# Shaping a minibinder for transcription elongation factor Spt5

Target sequence, from Spt5: MSRFFAVKTTANQERVVANLMDMAARKHNLKVYSILAPKELKGYIIVEAETPDDLLKAIRGLPHVKGVVKGEISFSEIEHFLTPKKAAEQIREGDKVEIVSGPFKGEMAIVKRVDEAKNEITVELLEAVVPIPVTVKADHVRVIDKKEEV

Starting binder, 92 residues: SLEYVIRLYRLKDEMVEMAEKVLKFGGNAKFSIILIIRDGTTYDFLIRRSYDGKEVIMNVIMRKGKEIKVKTLRAKTPKKVLDKFIEFILEQ

Predicted starting complex, target first:
């Protein structure tokens, strides 16, 4: 009975690795049956193989392979990586954001409150003379993480 | 072979589970995957809901060597659209 495994790859090289692995499996007559590269699962591919040995032989010497996750994968373990997280779950008080939709589009703001249940955040616009709290959907902002431009 | 068909339906069940999880979020949610099976045949597909939310749409690009086939599949649920996808694979 075939098993499913996760292979770590360099981000954005998943399709390259999948193609090279398929070619290697065919060349060496390995029991690799399917390769799935979900675009939402960056840096990983899912491989169906008969045994761990078939998988290991298929990836030996391939570029962009970072390793194999130990054990047979449970799809319940990877589904949370595939599930879009609510944007509010990834935002913290004090984060600097840019509003990308609605009447305040283009404004920079500081996050003051996060309501994960409603997927909403309350922000204060940076350029306002008076602190004006604005509540927006978390999906309507982009987090400005760091890097000062020189 | 019978083993190939059995493995293909197991793969479908896993894809259904993943697609249902992603599409549960509605709106602009989409599930995109590159699948390689059988002689290096690749299926690059996207599953999403229609704008009115009443249908699930699956856009498939199949590549086998220099051959390219494009197919659009529609159904009421992710499971039903992926059933149609398996039928498409089996016809190739």
């Amino acid at each position: 009975m075939s098993r499913f495994f996760a292979v770590k790859t360099t981000a954005n090289q998943e399709r390259v690795v999948a193609n090279l692995m398929d070619m290697a499996a065919r060349k060496h007559n390995l029991k690799v049956y399917s390769i799935l590269a979900p675009k939402e699962l960056k840096g990983y591919i899912i491989v169906e193989a008969e045994t761990p040995d078939d998988l290991l032989k298929a990836i030996r010497g391939l570029p962009h392979v970072k390793g194999v996750v130990k054990g047979e994968i449970s799809f319940s373990e990877i589904e949370h990586f595939l599930t879009p997280k609510k944007a509010a779950e990834q935002i913290r008080e004090g984060d600097k954001v840019e509003i990308v939709s609605g009447p305040f589009k283009g404004e920079m703001a500081i996050v003051k409150r996060v309501d994960e249940a409603k997927n909403e955040i309350t922000v204060e616009l940076l350029e306002a003379v008076v602190p004006i709290p604005v509540t927006v959907k978390a999906d309507h902002v982009r987090v400005i993480d760091k890097k000062e431009e020189v | 072979s019978l083993e190939y068909v059995i493995r293909l339906y197991r793969l479908k069940d896993e894809m259904v589970e993943m697609a249902e999880k992603v599409l549960k979020f509605g709106g602009n949610a989409k599930f995109s995957i590159i699948l390689i099976i059988r002689d290096g045949t690749t299926y690059d597909f996207l599953i999403r809901r229609s704008y009115d939310g009443k249908e699930v749409i699956m856009n498939v690009i199949m590549r086998k060597g220099k051959e390219i086939k494009v197919k659009t599949l529609r159904a009421k649920t992710p499971k039903k659209v992926l059933d149609k996808f398996i039928e498409f694979i089996l016809e190739q």

The binder's first strand pairs with the target backbone at Ile35, Ala37 and Lys39. Its first helix lies across a largely hydrophobic target surface that includes Phe4, Leu36, Phe75, Leu82 and Pro84, with acidic Glu48 and Glu79 at the margins.

Every structure and outcome here reflects a computed view of the interface, not an experiment. Substitutions are always in the binder, and each variant is compared with the baseline, the best design up to that point.

## The helix face and the paired strand

Is there a binding penalty for changing Glu17 to Tyr, Phe25 to Tyr and Arg63 to Asp?

Prediction: Yes, a penalty, so the baseline stays. Beforehand, Phe25 rests against target Thr83 and Pro84, Glu17 grazes target Phe75, and Arg63 has no regular partner. The variant cannot be placed reliably, which leaves the cause open.

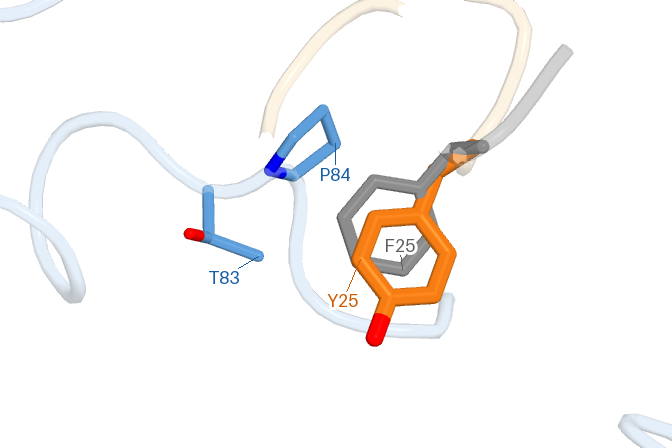
Phe25 to Tyr near target Thr83 and Pro84, with the old side chain gray, the new one orange and target residues blue. These views use one predicted model apiece and draw its polar contacts as dashes; a bond that most other predictions lack is treated as absent in the text.

What do Met18 to Trp and Ile34 to Phe do to the interaction?

Prediction: They loosen it greatly and are dropped. In the baseline, Met18 meets target Phe75 and Leu82, while Ile34 lies against target Arg15 and Lys39 and pairs with Ala37. No dependable arrangement emerges for the variant; bulky rings may crowd either site.

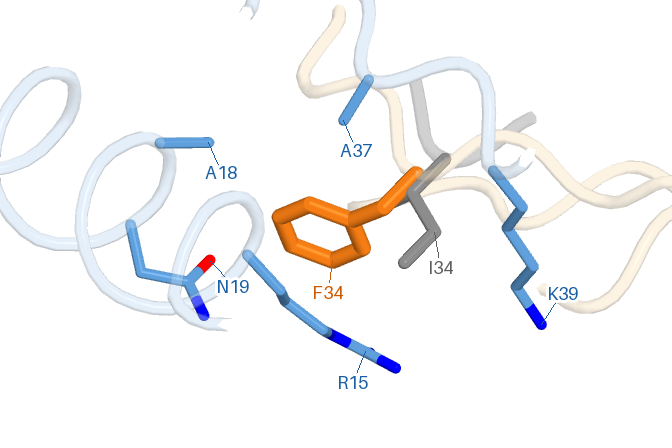
Ile34 to Phe, overlaid near target Arg15, Ala37 and Lys39.

Is Glu14 to Val with Lys21 to Glu a gain, a loss or neutral for binding?

Prediction: A large gain, and the new baseline. Glu14 contacts target Phe4 and Phe75, and Val14 keeps Phe4. Glu21 replaces a salt bridge to target Glu79 with a like-charge encounter, though it also reaches Leu82. Removing a charge from the aromatic patch plausibly drives the gain, but neither substitution is tested alone.

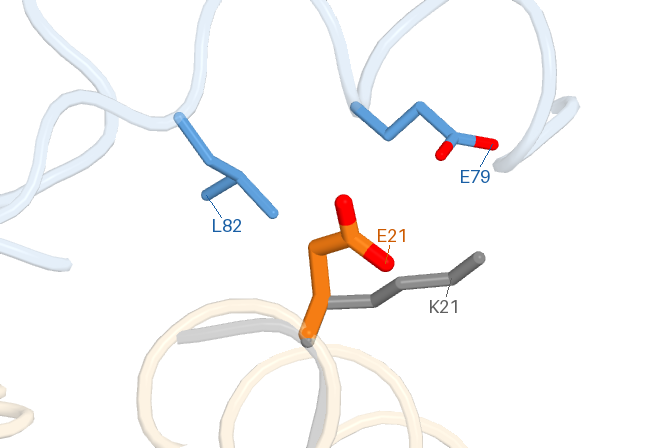
Lys21 to Glu, overlaid near target Glu79 and Leu82.

## The connecting loop, its helix and its strand

Does binding suffer from Asn28 to Phe and Ala29 to Trp?

Prediction: It does, and neither is kept. Asn28's backbone hydrogen bond to target Gln90 disappears, and Phe28 finds no lasting partner. Position 29, previously free of the target, only brushes its Glu40. The added rings seem to find little to lie against.

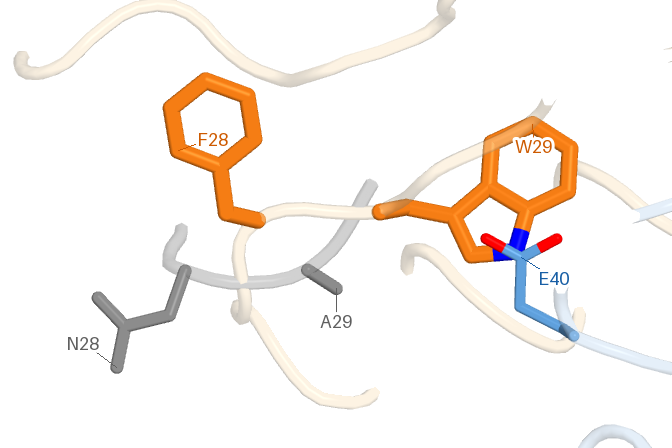
Asn28 to Phe and Ala29 to Trp, with target Glu40.

How does the interaction respond to Arg7 to Leu, Met18 to Asp and Ile36 to Gln?

Prediction: It weakens sharply, so the baseline stands. There, Arg7 contacts target Tyr33 and Glu48, Met18 sits among target Pro38, Ile46 and Phe75, and Ile36 covers target Ala18, Asn19 and Asp22. The variant has no trustworthy placement. Burying a charge at 18 is a likely cost, though any of the substitutions could contribute.

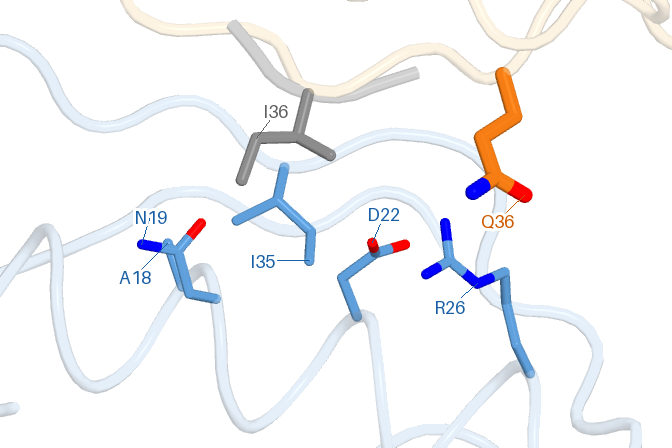
Ile36 to Gln, overlaid near target Ala18, Asn19 and Asp22.

Gain, loss or neutral: Glu21 to Lys, Phe25 to Arg and Gly27 to Pro?

Prediction: Gain, and all are carried forward. Lys21 restores the salt bridge to target Glu79. Arg25 trades packing against target Pro84 for a hydrogen bond to the Thr83 backbone. Pro27, unlike the glycine, skims target Val100, Asp139 and Val141. Charge pairing and a stiffer loop may both help.

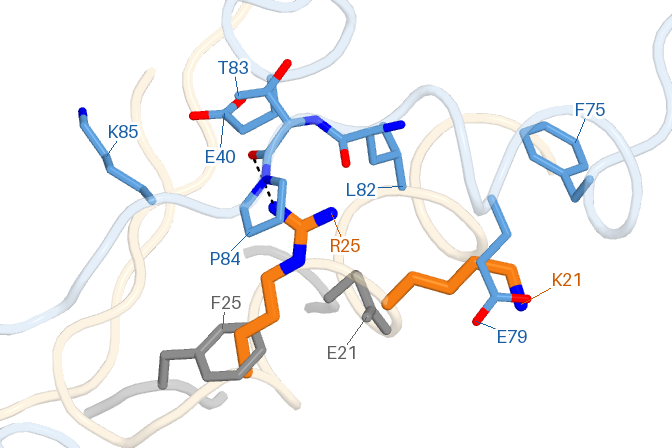
Glu21 to Lys and Phe25 to Arg, with target Glu79, Leu82, Thr83 and Pro84.

Any binding penalty from Arg7 to Met, Arg10 to Tyr and Phe31 to Tyr?

Prediction: Yes, a heavy one, and the variant is set aside. In the baseline, Arg7 lies along target Tyr33 and Glu48, Arg10 hydrogen-bonds to target Ser2, and Phe31 meets target Pro38. Losing positive charge near an acidic residue may hurt, but the variant's position is too uncertain to tell.

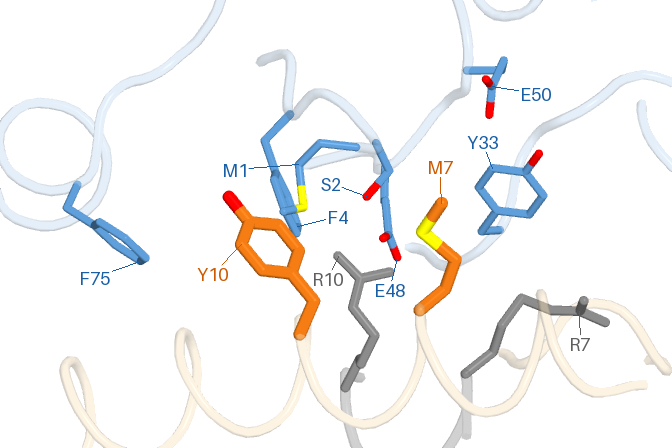
Arg10 to Tyr and Arg7 to Met, with target Ser2, Phe4, Tyr33 and Glu48.

What happens to the interaction with Asn28 to Met and Ile33 to Lys?

Prediction: It loosens, so the baseline is unchanged. Position 28 gives up a hydrogen bond to the target's Val141 backbone and moves to its Glu89, Arg92 and Val114. Position 33 keeps target Ala37 and Pro38 but exchanges Leu36 for Lys39. Either the shifted loop or the neighboring positive charges could be responsible.

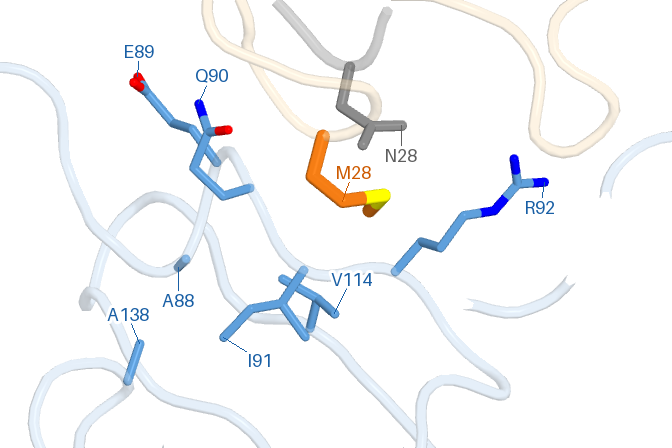
Asn28 to Met, with target Glu89, Arg92 and Val114.

Does Arg25 to Leu count as gain, loss or neutral?

Prediction: Neutral, and Arg25 stays. Leucine leans on target Pro84 in place of the hydrogen bond to the Thr83 backbone, apparently an even trade.

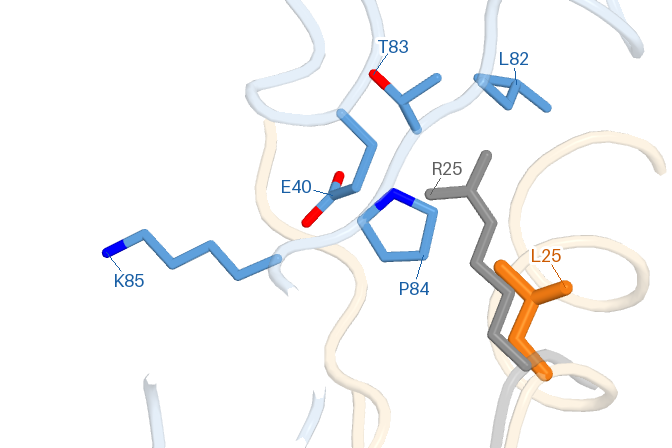
Arg25 to Leu, with target Thr83 and Pro84.

## The strand's end and an outer loop

Does Ile37 to Leu carry a binding cost?

Prediction: None; it brings a benefit and joins the baseline. Ile37 lightly touches target Tyr33, and Leu37 also grazes Asp22 and Ser34. Next door, binder Arg38 gains contact with target Val32 and a hydrogen bond to the Leu30 backbone. Moving the side-chain branch away from the backbone may let the strand's end settle closer.

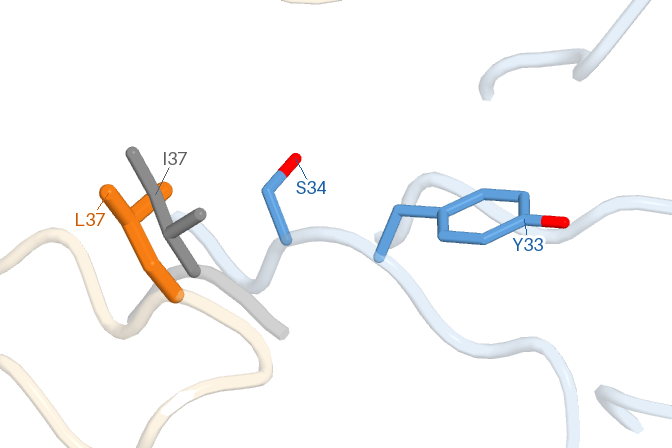
Ile37 to Leu, with target Tyr33 and Ser34.

What does Ser50 to His do to the interaction?

Prediction: Nothing notable, so Ser50 remains. Neither residue engages the target consistently from this loop, which probably explains the indifference.

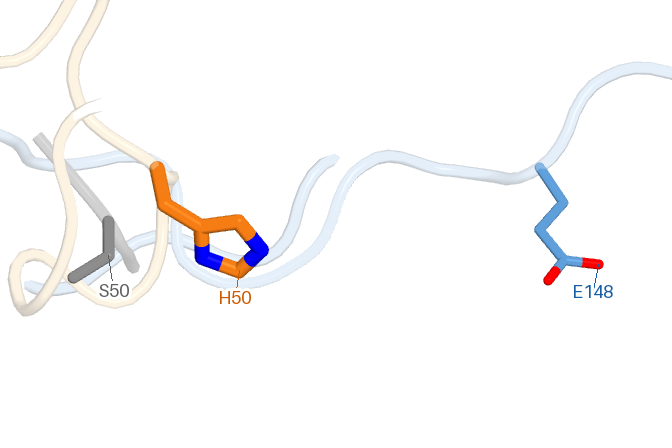
Ser50 to His, with target Glu148.

Which describes Leu37 to Gln: gain, loss or neutral?

Prediction: Neutral, and Leu37 is retained. Glutamine replaces leucine's light contacts with a hydrogen bond to target Ser34. Both lack isoleucine's branch beside the backbone, suggesting that shape matters more here than polarity.

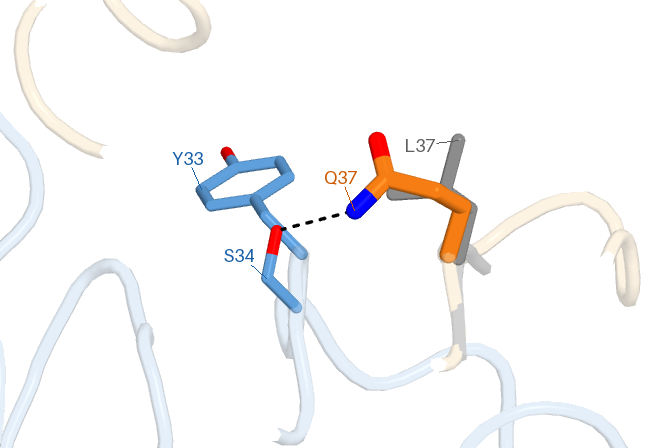
Leu37 to Gln, with target Tyr33 and Ser34.

## Along the helix and the strand's center

Is binding penalized by Arg10 to Lys and Lys30 to Ser?

Prediction: No, nor is it helped, and the baseline stays. Lys10 keeps arginine's contact with target Phe4 and its bond to the Ser2 backbone, which may suffice despite losing Met1. Position 30 only skims target Glu40, with serine also brushing Gln90.

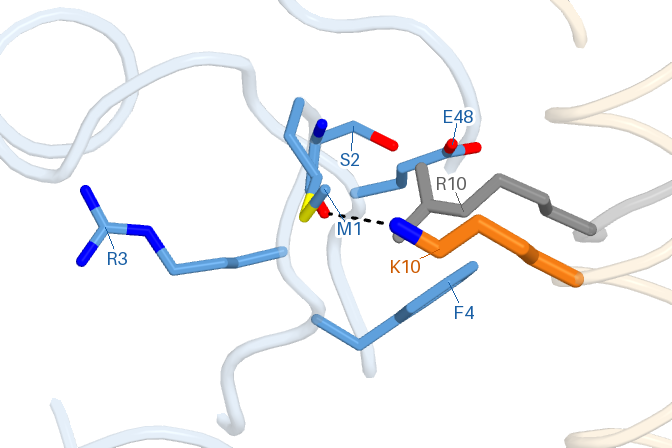
Arg10 to Lys, with target Met1, Ser2 and Phe4.

How do Ile36 to Leu and Tyr51 to Asn affect the interaction?

Prediction: It holds about level, and neither is adopted. Leu36 covers target Ala18, Asn19 and Asp22 as isoleucine does, and preserves backbone pairing with Ile35. Position 51 has no persistent target contact in either design.

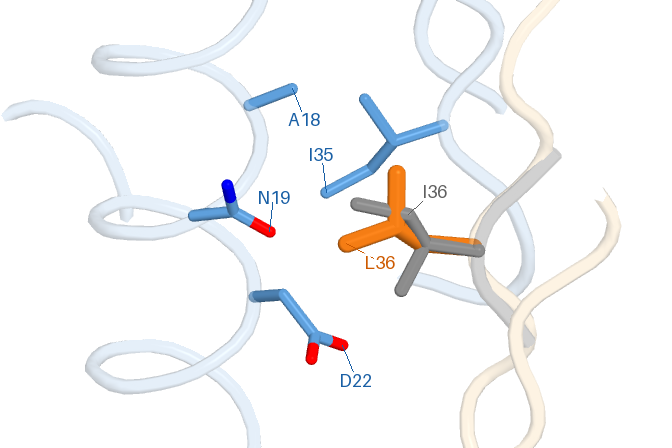
Ile36 to Leu, with target Ala18, Asn19, Asp22 and Ile35.

Is Glu17 to Arg with Ile33 to Gly a gain, a loss or neutral?

Prediction: Gain, and both are kept. Arg17 lies against target Phe75, as glutamate does. Ile33 packs against target Leu36, Ala37 and Pro38, whereas Gly33 only grazes Ala37 through Lys39. Binder Ser32 gains a hydrogen bond to target Glu40, and binder Asp44 a salt bridge to target Arg15. Less bulk may let the strand reseat, but the substitutions' effects cannot be separated.

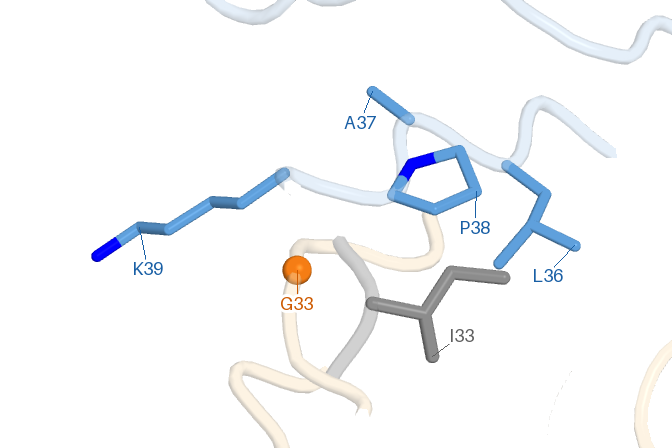
Ile33 to Gly, with target Leu36, Ala37, Pro38 and Lys39.

## The whole interface

The best design overall is predicted to bind far better than the start. It differs by Val14, Arg17, Arg25, Pro27, Gly33 and Leu37, with position 21 back at lysine.

Final sequence: SLEYVIRLYRLKDVMVRMAEKVLKRGPNAKFSGILILRDGTTYDFLIRRSYDGKEVIMNVIMRKGKEIKVKTLRAKTPKKVLDKFIEFILEQ

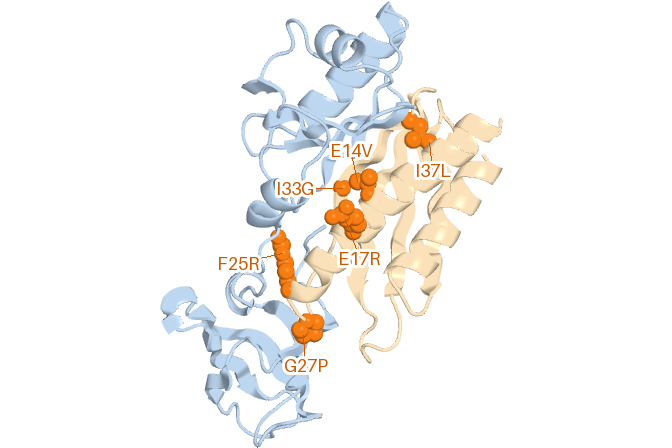
The final complex, with the target pale blue, the binder pale orange and side chains that differ from the start as orange spheres.

## What Spt5 wants from a binder

The predictions favor a strand that pairs with the target backbone through binder positions 32, 34 and 36. Isoleucine serves at 34, and isoleucine or leucine at 36. Position 37 does better with leucine or glutamine than with isoleucine, and 33 can be glycine, at least alongside Arg17.

On the helix, the favored designs put nonpolar Val14 and Met18 on the target's hydrophobic face. Positive side chains surround them: Arg7 near target Glu48, arginine or lysine at 10 beside target Ser2, Arg17 on target Phe75, and Lys21 facing target Glu79. Binder position 25 accepts arginine or leucine, and the adjoining loop carries Pro27 and Asn28.

The predictions argue against aspartate or tryptophan at binder position 18, phenylalanine at 34, glutamine at 36, lysine at 33, large hydrophobic residues at 28 and 29, and loss of charge at 7 and 10. Each of these appears only in combination with other substitutions, so its individual cost remains uncertain.